The target was the large ribosomal subunit protein eL30 from leotiomyceta: MAPKKSKSDAQSIGAKLALVIKSGKVVLGYRSTLKALRSGKAKLILISANTPPLRKSELEYYSMMSKTAVHHYTGTNIELGTACGKLFRCSTMAILDAGDSDILADQQQ

The starting design was an 80-residue minibinder: MSPHERRMFRVALKIARIRPDGIPENEGIEISRNVAKITYYDENKRVIEEEVLPFRSKRDKRRFRRLLRRLLRELARARQ

Backbone model:
């Protein structure tokens, strides 16, 4: 079995996100993500696949200015919200503290 | 109901009112080990209001999550 193509982004990052929600610090929503980027507190942002292109471009711009990694989540806002513990739908989020999760280490590689 | 439990219900209800299609552009939610916070923004991306619920223990956060899931189910049933 060779499950190594690109599927690992969605599957592995989902488990890591759940741990961040439990042990770390996240903000959810477009404006809170921008605020975290502008204040330099965001360590990583995630953008769902169905985020409108103009908004995606804006987020990428601010991430470049703040030198924050961007993860383009392959799922929709529904799937990203499910990864966050099935509490709500979410198109954009920022991780401020990974807690016990190794999500930031993966993004460096 | 204690003041903390009343705040927990208020915060959970506000989060649960968020439409199933996503978090509104002018709102934000912060979740950490120690707090749930709702932030409201104006059209100029400035904060106009925050509602803060500190979690006093892991049980406290668990109770909040259970309440939120119940409210989400109730609102899904009431959806037009």
């Amino acid at each position: 079995m060779a499950p190594k193509k690109s599927k690992s982004d969605a599957q592995s990052i989902g488990a890591k996100l759940a741990l961040v929600i439990k042990s770390g610090k996240v903000v959810l929503g477009y404006r809170s993500t921008l605020k975290a980027l502008r204040s330099g507190k965001a360590k990583l942002i995630l953008i769902s696949a169905n985020t409108p292109p103009l908004r995606k471009s804006e987020l990428e711009y601010y991430s470049m200015m703040s030198k924050t990694a961007v993860h383009h989540y392959t799922g929709t806002n529904i799937e990203l919200g499910t990864a966050c513990g099935k509490l709500f739908r979410c198109s954009t989020m920022a991780i401020l503290d990974a807690g016990d999760s190794d999500i930031l280490a993966d993004q460096q590689q | 109901m204690s003041p903390h439990e009343r705040r927990m219900f208020r915060v959970a209800l506000k989060i649960a009112r968020i439409r199933p299609d996503g978090i509104p552009e002018n709102e934000g939610i912060e979740i950490s080990r120690n707090v749930a916070k709702i932030t409201y923004y104006d059209e100029n991306k400035r904060v106009i209001e925050e509602e803060v619920l500190p979690f006093r223990s892991k049980r406290d956060k668990r109770r909040f999550r259970r309440l939120l899931r119940r409210l989400l189910r109730e609102l899904a049933r009431a959806r037009q």

The site centred on the target's K25–L28 strand, which paired with binder residues I29 and I31 through backbone hydrogen bonds. Around it, the target offered a basic patch at R31 and R55, a loop carrying the hydrophobic L87 and F88, and a helix bearing I21 and K22. All structures were predicted and all binding outcomes inferred from them; nothing was measured.

The first round combined E25D and K45G in the binder's loops. E25 had formed salt bridges with target R31 and R55, while K45 had paired with target E58 but lain near the like-charged R38. In silico, the pair raised affinity, and it was carried forward. D25 kept the bridge to target R55, and G45 only grazed R31. Relief of charge repulsion may have helped, although neither substitution was tested alone.

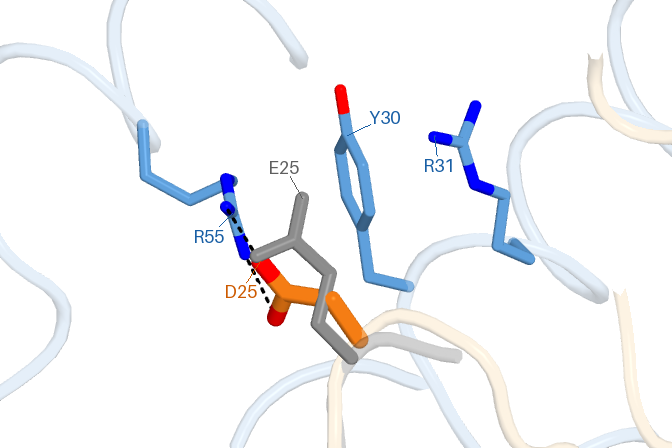
E25D beside target Y30, R31 and R55, with the old side chain gray, the new one orange and target residues blue. Throughout, dashed lines are the polar contacts of just the one model drawn; the text follows the consensus of the predictions, so the two can differ.

Next came E43D and L68K. E43 had only brushed target R31, whereas L68, on the second helix, had rested against target L87 and F88. With both, the modelled binder appeared to bind far less tightly, and they were dropped. D43 remained peripheral, while K68 lost target F88. A charge placed against this hydrophobic patch was the likelier cause.

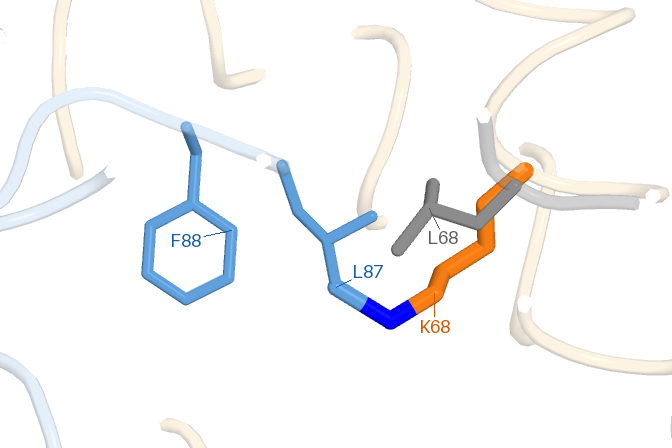
L68K beside target L87 and F88.

L72A shortened another leucine of that helix, which had touched target L87. The binder bearing it was predicted to engage the target about as tightly as the best design so far, which stayed unchanged. A72 made no lasting contact, suggesting that the leucine's contribution had been small.

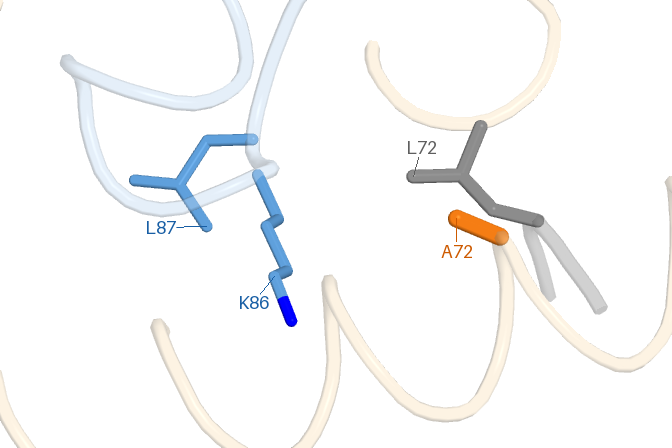
L72A beside target K86 and L87.

R65D reversed the charge of a second-helix residue that had also leaned on target L87. Computed affinity hardly changed, and R65 stayed. D65 formed a salt bridge with target K86, but binder I29 and L68 lost contact with target F88 and L87, respectively, perhaps cancelling the gain.

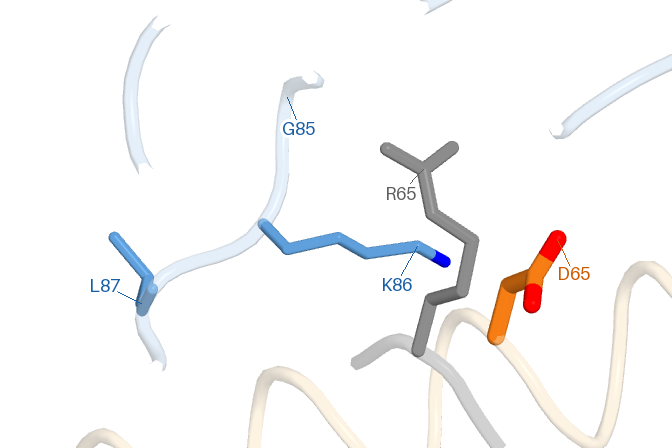
R65D beside target G85, K86 and L87.

I23E altered a loop residue that had nestled against target L28, G29 and C90 and bonded to the backbone of R89. With it, the binder appeared to bind about as tightly in the model, and I23 was retained. E23 hydrogen-bonded to target N77 and S91 instead, so polar contacts apparently compensated for lost packing.

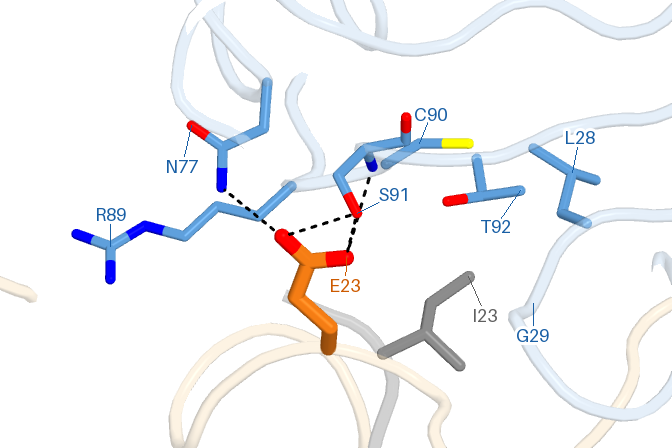
I23E among target L28, G29, N77, R89, C90 and S91.

L68G removed the side chain that had lain against target L87 and F88. This binder was predicted to engage the target far less tightly than the best design so far, and was discarded. It could not be placed reliably on the target. Glycine offers no hydrophobic bulk and tends to destabilize helices, so both packing and fold may have suffered.

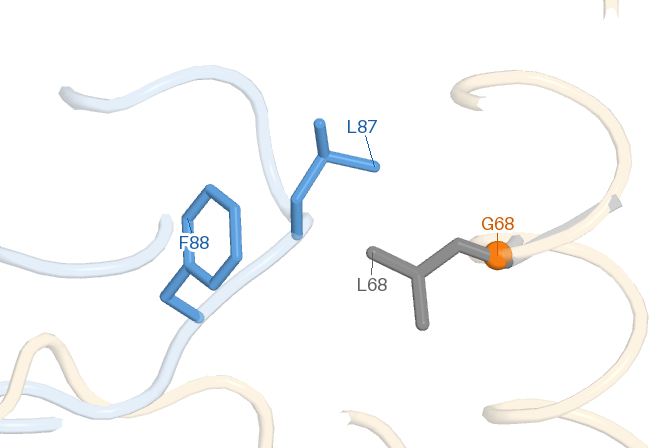
L68G, laid onto the earlier design's pose, beside target L87 and F88.

R19L changed a first-helix arginine that had made no stable contact with the target. In silico, it raised affinity, and it joined the best design so far. L19 settled against target F88 as binder I15 and I29 left that ring, and binder R65 reached target K22. Leucine probably gave the aromatic ring a better nonpolar partner.

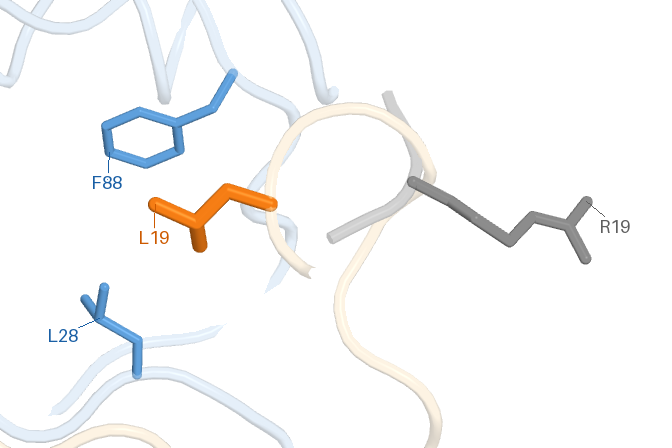
R19L beside target L28 and F88, with the old binder laid onto the new pose.

The following round combined N26D, I29V and R65Q. N26 had hydrogen-bonded to target R31, I29 had paired with and packed against target L28, and R65 had touched target K22. With all three, the modelled binder appeared to bind far less tightly, and none was kept. No dependable complex emerged to explain why. A smaller side chain on the pairing strand was one possible cause among the three.

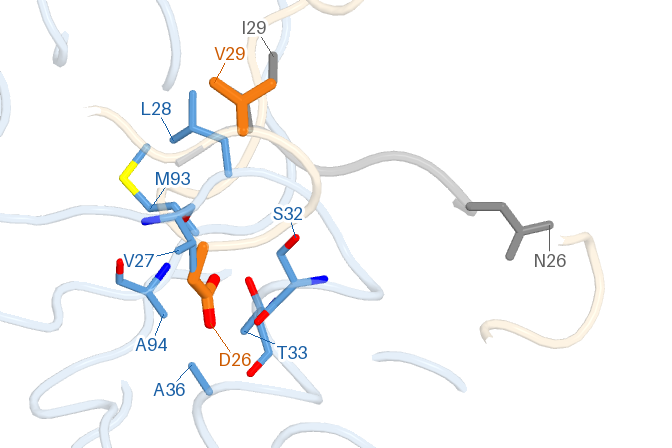
N26D and I29V, laid onto the earlier design's pose, near target V27, L28, S32 and T33.

P20A and R65L were then tried with D25E, which restored the starting glutamate. P20 had skimmed target F88 and R89, R65 had touched target K22, and D25 had met target Y30 and R55. This binder was predicted to engage the target more tightly than the best design so far, and replaced it. E25 bridged both target R31 and R55, L65 packed against target I21 and K22, and A20 stayed marginal. Binder I23 also regained target R89 and C90. The longer acid and added hydrophobic contact could each have contributed.

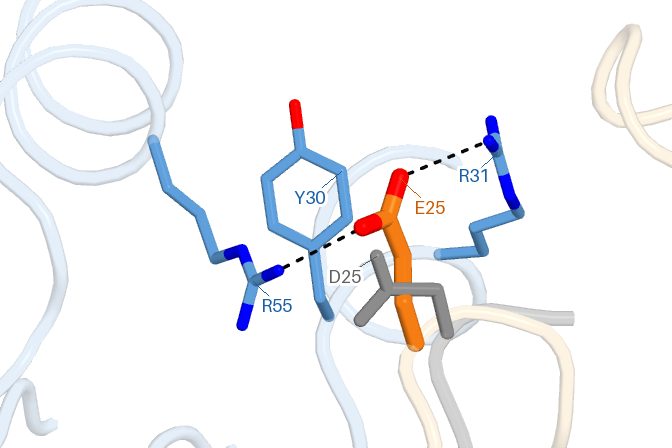
D25E beside target Y30, R31 and R55.

G22W came with Y41I. Loop residue G22 had scarcely reached target R89, while Y41, on the second strand, had lain against target R31 and hydrogen-bonded to target S32. Computed affinity fell sharply, and the pair was rejected. W22 touched target N50 and R89, and I41 kept its neighbours but lost the hydrogen bond. Either the missing hydroxyl or a loop distorted by tryptophan could have been responsible; binder L19 also lost its backbone bond to target R89.

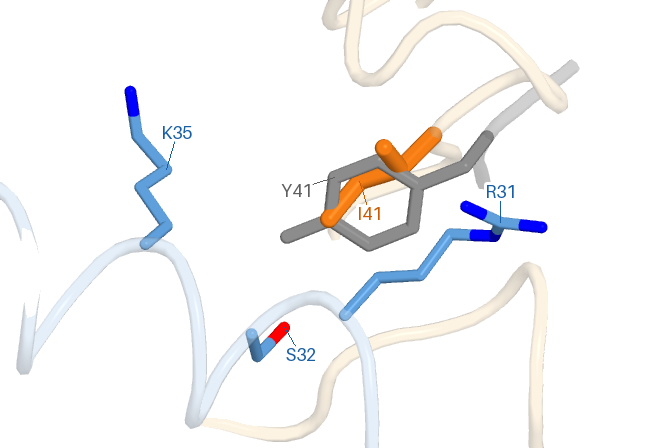
Y41I beside target R31, S32 and K35.

E43K reversed a loop charge at the fringe of target R31. With it, the binder appeared to bind about as tightly in the model, and E43 stayed. K43 was just as peripheral, which probably explained why its charge mattered little.

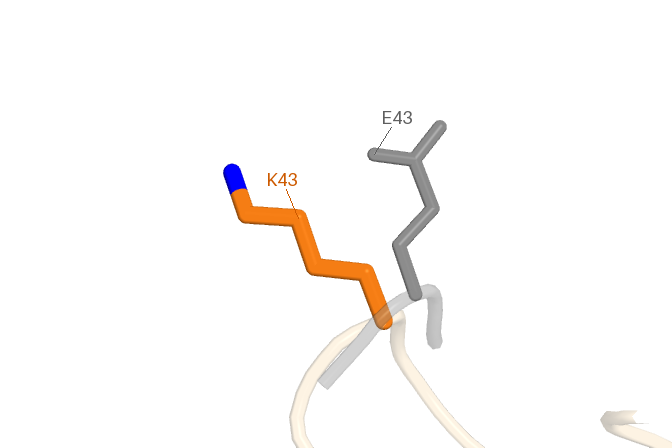
E43K, with no target residue close enough to be drawn.

I29K and E43M changed the strand residue lying against target L28 and the loop residue grazing target R31. The binder bearing them was predicted to engage the target far less tightly than the best design so far, and was set aside. Its position on the target was uncertain. Since position 43 had tolerated charge reversal, suspicion fell on the lysine, a poor partner for target L28.

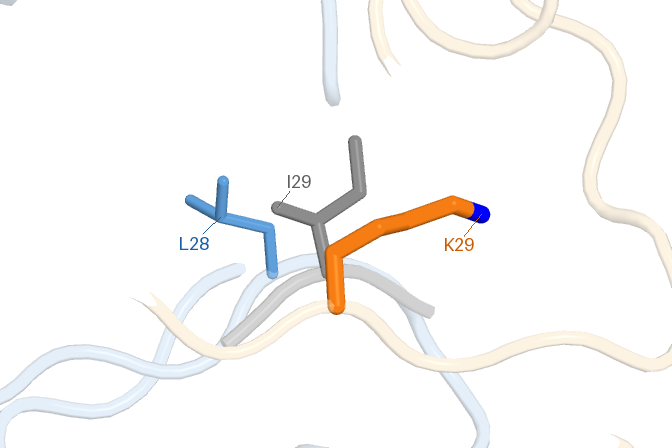
I29K beside target L28.

L72M replaced a leucine that by then touched target K86 and F88. In silico, affinity was essentially unaltered, and L72 remained. M72 touched only target F88. Together with the alanine result, this suggested an undemanding position.

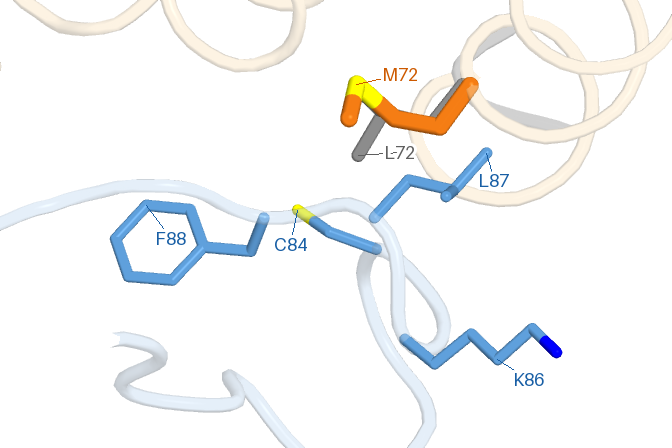
L72M beside target C84, K86, L87 and F88.

E25W removed the acid that had bridged target R31 and R55 and rested on Y30. With tryptophan, the modelled binder appeared to bind about as tightly, and E25 was kept. W25 packed against all three residues. Aromatic rings can lie favorably against arginine, and such contact may have replaced the salt bridges.

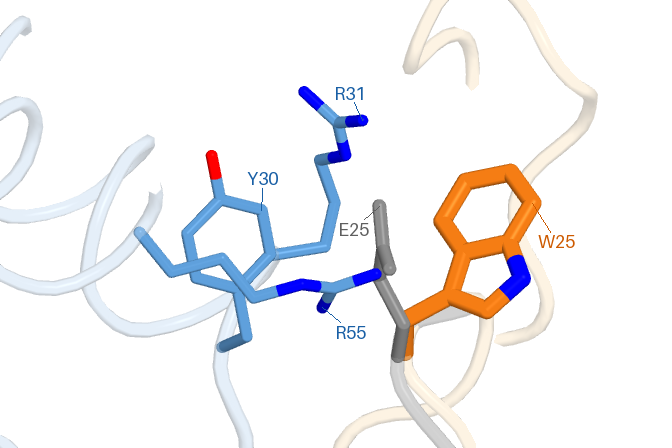
E25W beside target Y30, R31 and R55.

I23D was paired with E27D. I23 had contacted target L28, G29, R89 and C90, while strand residue E27 had only skirted target L28 and G29. This binder was predicted to engage the target less tightly than the best design so far, and was not retained. D23 hydrogen-bonded to target N77 and S91, and binder L19 lost its backbone bond to target R89. Glutamate had found the same partners without penalty, so the shorter acid, E27D or the intervening substitutions may have made the difference.

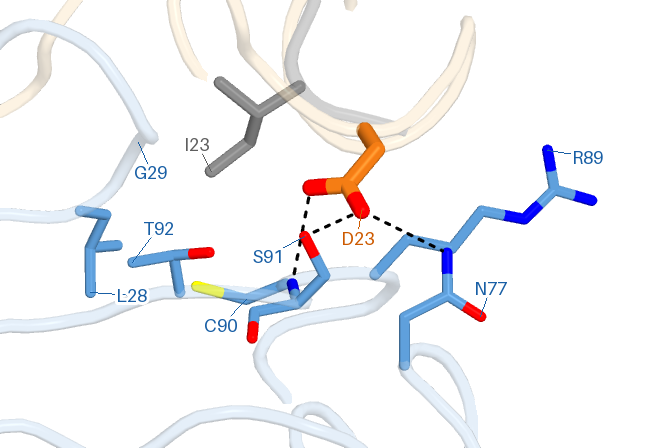
I23D among target L28, G29, N77, R89, C90 and S91.

Another round joined E25Q, I29F and E30F. E25 had bridged target R31 and R55, I29 had packed against target L28, and E30 had formed a salt bridge with target K25. Computed affinity dropped steeply, and none was adopted. Q25 hydrogen-bonded to target R55 and both phenylalanines still lay along the target strand, but the salt bridges were gone, as were the backbone bonds from binder L19 and I23 to target R89. Lost charge pairing and added bulk were both plausible causes.

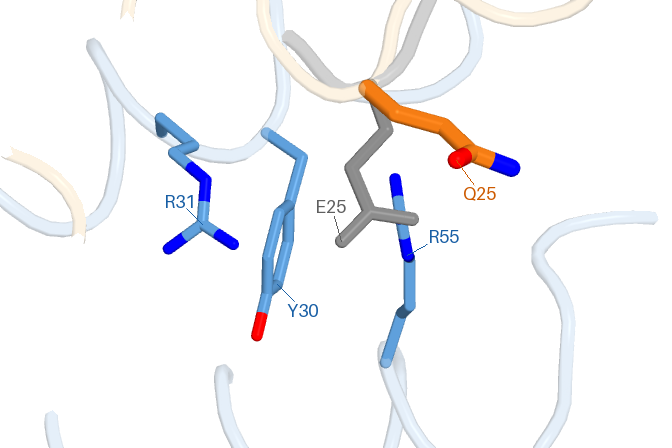
E25Q beside target Y30, R31 and R55.

The best design overall carried R19L, P20A, K45G and R65L, had a confidently modelled interface, and was predicted to bind far more tightly than the start: MSPHERRMFRVALKIARILADGIPENEGIEISRNVAKITYYDENGRVIEEEVLPFRSKRDKRRFLRLLRRLLRELARARQ

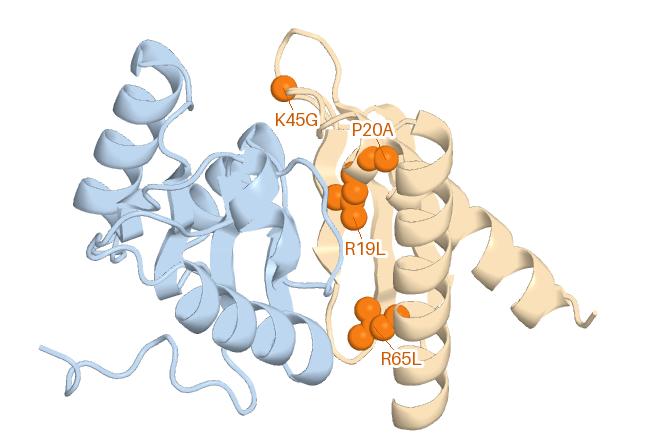
The final complex, with the target pale blue, the binder pale orange and the side chains that differ from the start as orange spheres.

The predictions favored a binder that paired its backbone at I29 and I31 with target L28 and V26, and surrounded this pairing with aliphatic side chains. The clearest evidence, from single substitutions, supported leucine at binder position 19, against target F88, and at 68, which met target L87 and F88 when tested. Support for binder I29, and for L65 against target I21 and K22, came only from combined substitutions, as did that for G45, for an acid at 30 facing target K25, and for Y41 bonding to target S32.

Binder position 25 accepted either an acid or tryptophan against the target's arginines, and position 23 accepted isoleucine or glutamate, while 43 and 72 tolerated the single substitutions tried. The predictions disfavored glycine at 68 and, with less certain attribution, lysine at 68 or 29, other replacements of I29, aspartate at 23 and 27 together, and combinations that stripped away the salt bridges or the tyrosine's hydrogen bond.